# A minibinder against a DUF1579 domain-containing protein from Acidobacteriota

Target sequence: MRRLRRTVILTTLCLSGMLWAQNAPVPLDGPKRIFHDDLLEQLAGKWRLSGTIMGRNAEHDVQAEWVLNHQFLRVHEKEIVPAKTDAVPYEAIVMIGYDNASERYVAHWMDVYGGRVSETLGYGRRAQDAVEFVFEYPDGPFRTTFRWLPDKKQWQWLMKTKNASGIWADFGSMTLFPVQ

Starting binder sequence: MTFEEFIDRKLKKTKKKPDDNPNAAIIEIAEELDDEEREELESLLEPEIGSSPIARYLLRFLNS

Structure prediction before any mutation:
């Protein structure tokens, strides 16, 4: 009986050792592990946005900076309005990150509409020189694309809506010109 | 009536050809509205701003 119990204990310890090695805790990735993206590094800085939104001329100030220990790129955009209007300028903060669990780019879009909007979270993918996000609005998907133009050192910021017939239509066609 | 139906009726009345950019055509219609039509469109847009980027932009345009 003691020899059989010792043999079982040794076998159990071997199995426990193998299970422990397979299930060893992954070291905490804390603040030392950051979101690395060589394309989005080109977006950091100050820009003048110029182009069209719904066919109308649009001009915004844009600043992008890495925040939250380089976990998110914060894109802050603000409409440039004439000084004599009472209208609140459009303003948005878009937080671009990466969701490791689902392996997707993520954008959190917060703007001057506050709690009156839905679908503030978009998911996306990266191509060679572009990141594209889709926001699933109840009236249809909204697609926004940041495309790098390496020869010009400029960005395109392109936005499309999808109608009930499934056709993508231009919502915004803008270029980001570097400031300074 | 939805704001889309409002816009579609206005497009038919104006006999404009379909635009390559249907979103720009919406703004062109909004630019041509009288005060009563503008107020009607605003009332149709208000409940949609949470669900439609088009409605949000159009409402800001009307209030600019």

Every structure here is computed, and every verdict on binding is a prediction from the modelled interface, not a measurement.

## Helix 4

Q: Binder R56 forms a salt bridge with target D111, hydrogen-bonds to Y137 and, through backbone, Y113, and lies against both tyrosines and V117. What does R to K at position 56 do?

A: It brings a predicted gain and becomes the parent, the design that further mutations build on. Lysine keeps only the salt bridge and Y113 packing, so the contacts do not explain the improvement.

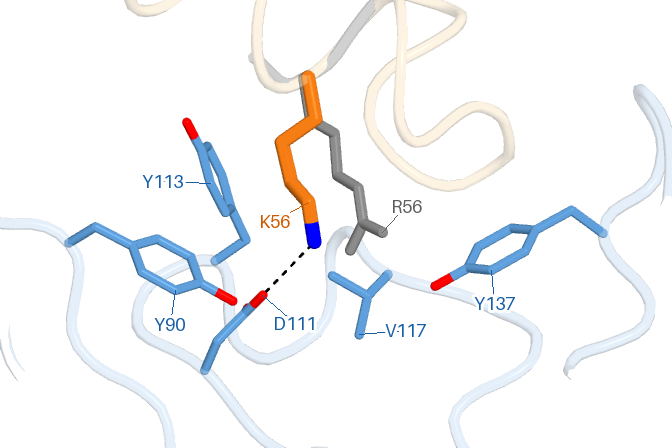
R to K at position 56 near target D111, Y113 and Y137, with the old side chain gray, the new orange and the target blue. In every panel, a dashed line is a polar contact in that particular model; the text follows the consensus of the predictions, so the two can differ.

Q: Binder F61 rests against target R56. How does F to A at position 61 fare?

A: The modelled interaction gets weaker, and the parent stays. Alanine hardly reaches the arginine, probably giving up the broad surface a ring offers.

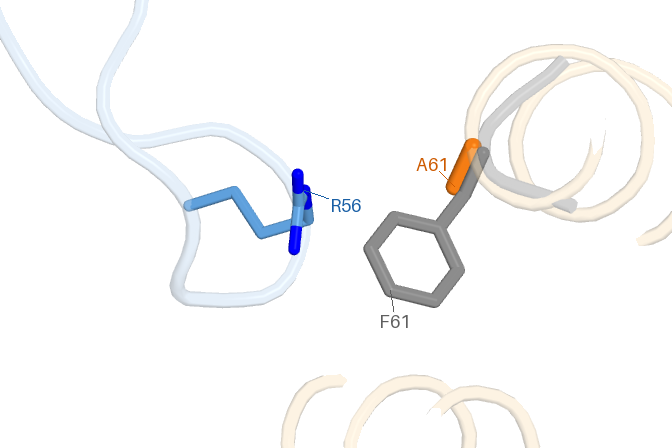
F to A at position 61 beside target R56.

Q: Binder R60 pairs with target E79, hydrogen-bonds to the V88 backbone and contacts Y90 and Y113. What about R to Y at position 60?

A: This is computed to be unfavorable. Tyrosine hydrogen-bonds to E79 and touches Y90, but the salt bridge and the V88 and Y113 contacts go, as does binder Y57's hydrogen bond to the target I53 backbone. The large ring may fit this site poorly.

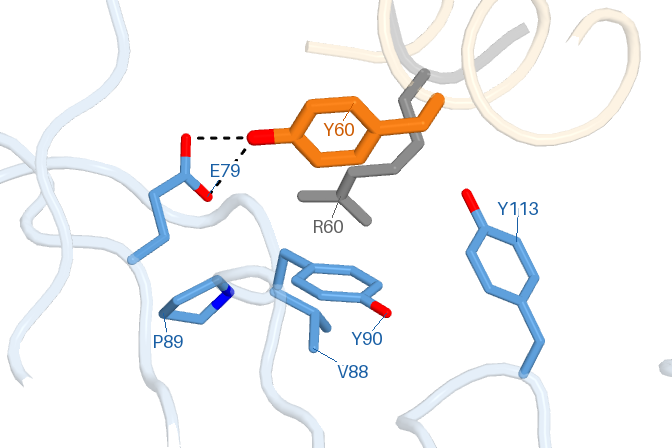
R to Y at position 60 among target E79, V88, Y90 and Y113.

## Helix 3 and the loops

Q: Binder E46 holds target R116 by a salt bridge and a backbone hydrogen bond, while binder P53 nestles against target Y137, F142 and F171. What follows from E to K at position 46 with P to M at position 53?

A: The pair gives a predicted loss. Methionine meets the same rings, but K46 has no lasting contact, and binder I49 leaves target R116. Putting a positive charge near arginine could be responsible, as could removing proline.

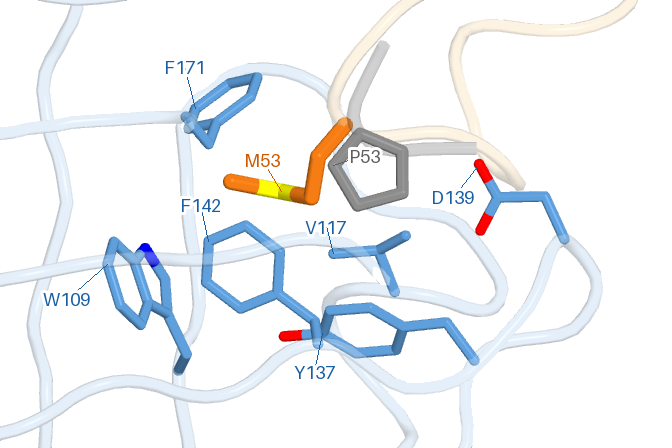
P to M at position 53 near target Y137, F142 and F171.

Q: Binder S51, in a loop, touches target P138. How does S to V at position 51 compare?

A: The modelled interaction weakens. Valine still meets P138, and binder K56 gains a backbone hydrogen bond to target Y113, but the binder loses E46's salt bridge and S52's packing with target D139. A branch close to the backbone may distort the loop.

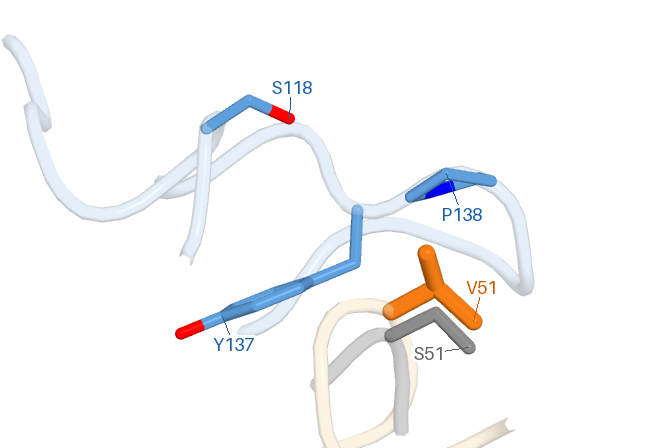
S to V at position 51 beside target P138.

Q: Binder N21, in another loop, only grazes target G55 and D170. Does N to V at position 21 matter?

A: Yes, it is computed to be unfavorable. Valine finds no steady partner, binder P22 leaves target A169, and binder E46 loses its salt bridge. Asparagine may help position its neighbours.

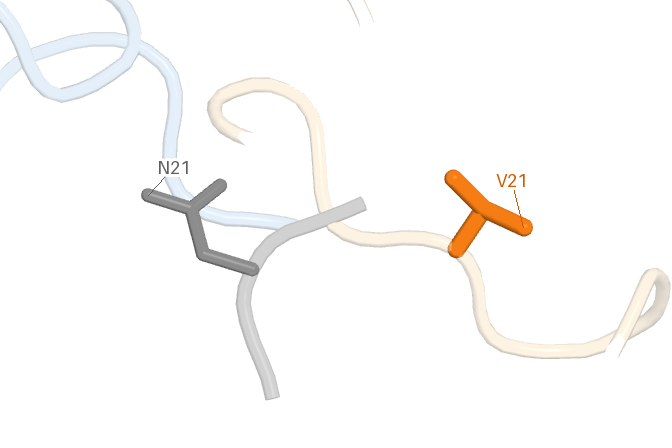
N to V at position 21, with the old binder overlaid on the new pose and no target residue near enough to draw.

## Across helices 2 and 4

Q: Binder I27 contacts target M54 and R56, binder S51 touches target P138, and binder R60 reaches target E79, V88, Y90 and Y113. What comes of I to L at position 27, S to R at position 51 and R to H at position 60?

A: The modelled interaction gets stronger, and all three enter the parent. L27 keeps both partners. R51 adds a salt bridge and a backbone hydrogen bond with target D139. H60 hydrogen-bonds to target E79 and Y113 and touches Y90, although binder Y57 loses its hydrogen bond. The new polar links may help, but no mutation can be credited alone.

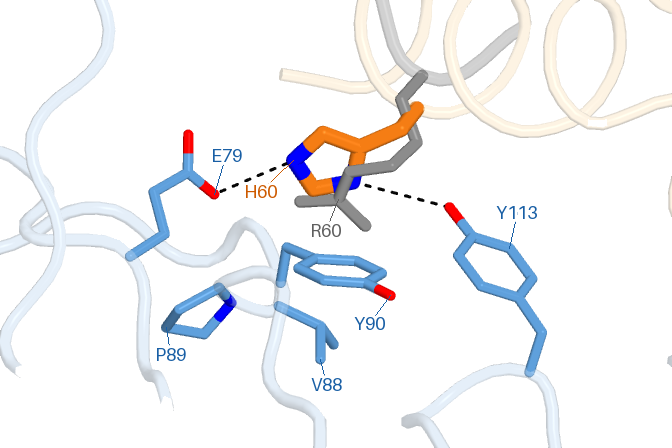
R to H at position 60 among target E79, Y90 and Y113.

Q: Binder L27 lies against target M54 and R56, and binder Y57 against target I53, M54 and F171. What happens with L to M at position 27 and Y to V at position 57?

A: A predicted gain makes this the new parent. Both positions keep their partners, binder I54 and L58 now reach target M54, and binder P53 gains contact with target F171, while binder S52 loses some packing. Perhaps the smaller valine lets helix 4 settle closer, though methionine may contribute too.

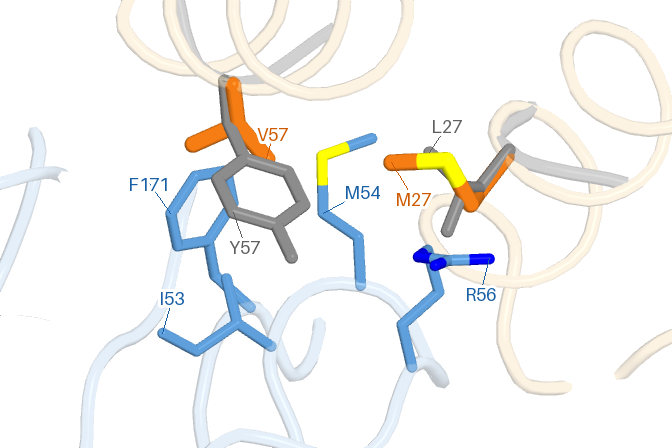
Y to V at position 57 and L to M at position 27 around target I53, M54, R56 and F171.

## Helix 2 and the loop before helix 4

Q: Binder N23 touches target M54 and hydrogen-bonds to T161 and the D170 backbone. Binder G50 makes backbone hydrogen bonds with target R116 and S118. What about N to A at position 23 with G to L at position 50?

A: The predicted loss is large. A23 retains only M54, and L50 merely leans on R116. Binder R51 forms a salt bridge with target D139, but binder E48 brings a like charge near it, and binder S52 loses its hydrogen bond there. Stripping hydrogen bonds from two sites probably costs most; leucine may be unable to adopt glycine's backbone shape.

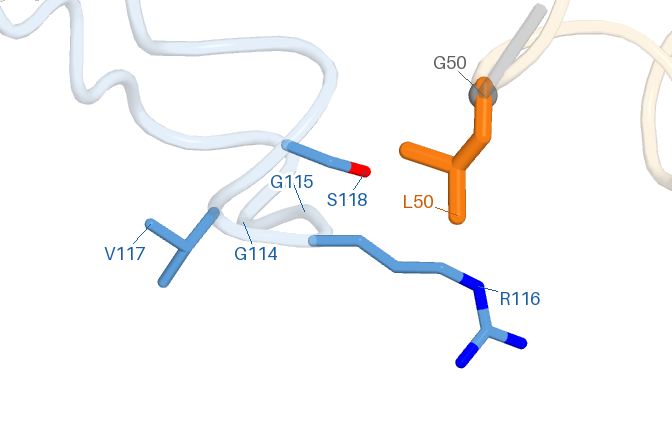
G to L at position 50 beside target R116, V117 and S118.

Q: Binder D20 has no stable partner, and binder R51 touches target P138 and bonds backbone to backbone with D139. What do D to E at position 20 and R to K at position 51 do?

A: Predicted binding is essentially unchanged, and the parent stands. E20 remains unengaged and K51 keeps both contacts, as suits swaps that preserve charge.

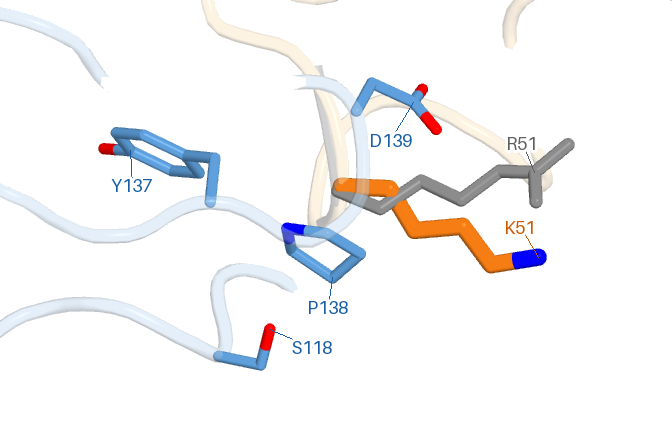
R to K at position 51 near target P138 and D139.

Q: Binder I26 meets target M54, binder I49 meets target Y113 and R116, and binder R51 meets target P138 and D139. Where do I to L at position 26, I to V at position 49 and R to S at position 51 lead?

A: The modelled interaction holds about level, so none is kept. L26 only brushes M54, V49 keeps just Y113, and S51 just P138. Binder G50 also loses some backbone bonding. The contacts do not explain why this costs so little.

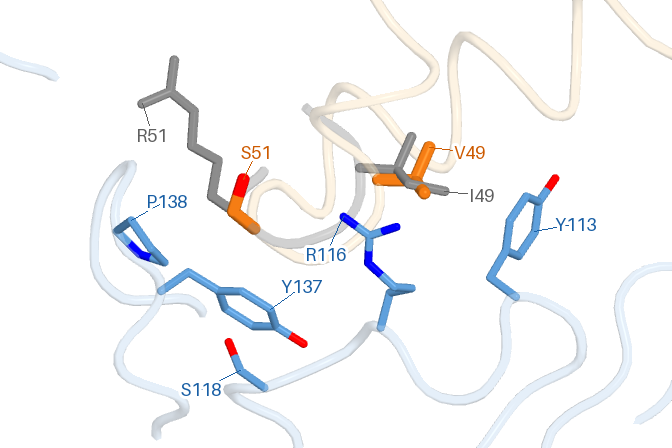
R to S at position 51 and I to V at position 49 near target Y113, R116 and P138.

## The patch around target M54 and F171

Q: Binder N23 hydrogen-bonds to target T161 and D170 and, like binder L58, touches target M54. How do N to L at position 23 and L to S at position 58 fare?

A: They are computed to be strongly unfavorable. L23 contacts target M54 and R56 without hydrogen bonds, S58 scarcely reaches M54, and binder I26 and M27 leave it. Both polar anchoring and hydrophobic cover appear to suffer.

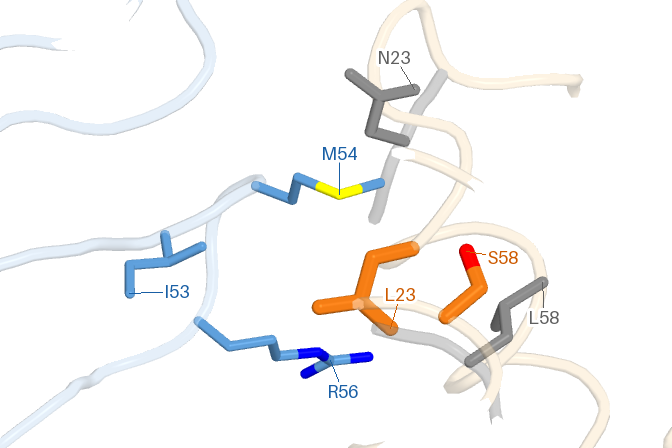
N to L at position 23 and L to S at position 58 near target I53, M54 and R56, with the old binder overlaid on the new pose.

Q: With binder N23 bonded to target T161 and D170, and binder P53 against target Y137, F142 and F171, what follows from N to H at position 23 and P to K at position 53?

A: The modelled interaction gets much weaker. Yet histidine keeps both hydrogen bonds and adds target A169 and F171, and lysine touches all three rings. Binder G50 loses its bond to target R116. A charge among aromatics may be costly, or histidine too bulky.

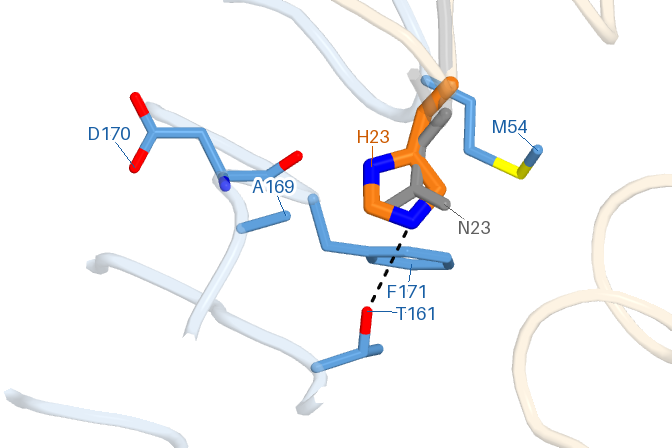
N to H at position 23 among target M54, T161, A169, D170 and F171.

Q: What does N to M at position 23 do alone, replacing the residue that touches target M54 and bonds to T161 and D170?

A: It gives a predicted loss. Methionine lies against target M54, T161 and F171 without those bonds, and binder R51 and S52 lose theirs to target D139. Extra packing seemingly cannot replace a small, well-placed amide.

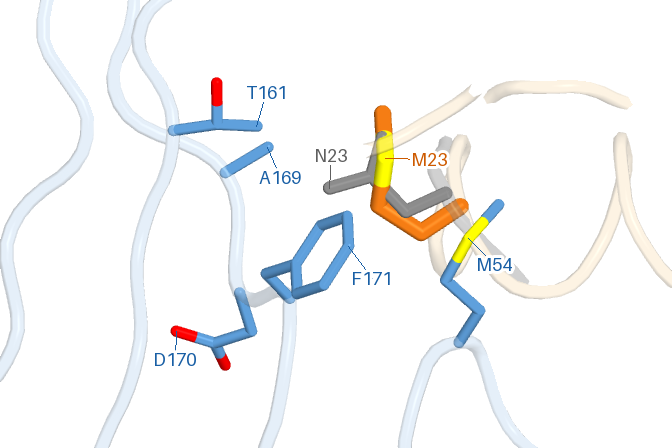
N to M at position 23 near target M54, T161 and F171.

Q: Binder N23 bonds to target T161 and D170, binder M27 contacts target M54 and R56, and binder N63 skims target A87. What about N to H at position 23, M to L at position 27 and N to V at position 63?

A: Together they are computed to be very unfavorable. H23 again keeps its hydrogen bonds, and V63 has no steady contact. Binder I26, L27 and I54 all lose target M54. Histidine may push this cluster apart, though its effect is not isolated.

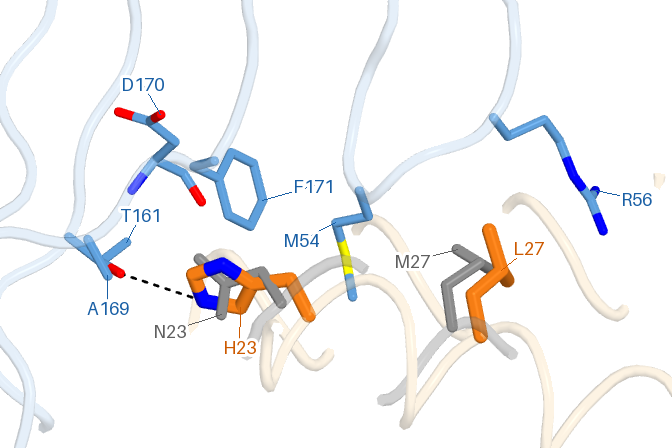
N to H at position 23 and M to L at position 27 around target M54, R56, T161 and D170.

Q: Binder P53 starts helix 4 against target Y137, F142 and F171. What does P to Y at position 53 do?

A: The result is a large predicted loss. Tyrosine meets the same rings, but binder I54 leaves target M54 and binder V57 leaves target I53. Compact proline probably lets the helix sit close, which fits the methionine and lysine rounds too.

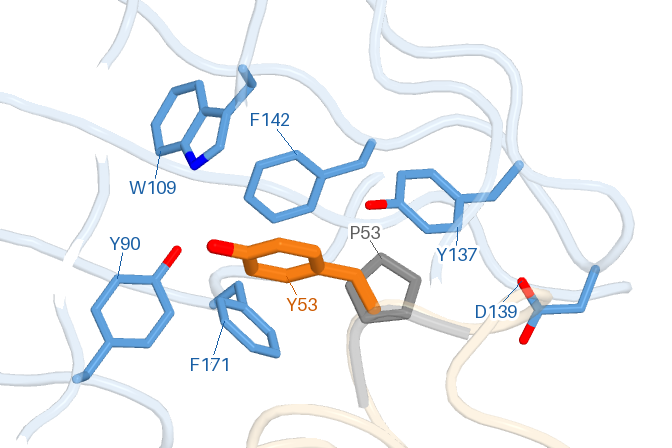
P to Y at position 53 among target Y137, F142 and F171.

## The whole interface

The best design comes from round 8 and carries M27, R51, K56, V57 and H60. Its modelled interface is confident, and its predicted binding is far better than the start's.

Final binder sequence: MTFEEFIDRKLKKTKKKPDDNPNAAIMEIAEELDDEEREELESLLEPEIGRSPIAKVLLHFLNS

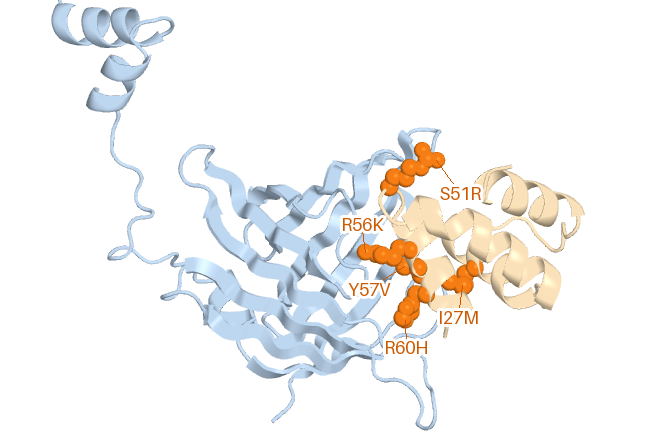
The final complex, with the target pale blue, the binder pale orange and the mutated side chains as orange spheres.

The predictions favor a small polar anchor, asparagine, at binder position 23 for target T161 and D170, and proline at 53 against the target's aromatic rings. They favor hydrophobic side chains at binder 26, 27, 54, 57 and 58 around target M54, and a ring at 61 against target R56.

On the polar side, they favor lysine at binder 56 for target D111 and histidine or arginine at 60 for target E79. Beside target S118 and D139, the preferred binder loop has glycine at 50 and arginine or lysine at 51, with serine tolerated in one combination.

The changes to avoid, by these predictions, are bulk at binder 53, replacing N23, valine at 21 or 51, alanine at 61 and tyrosine at 60.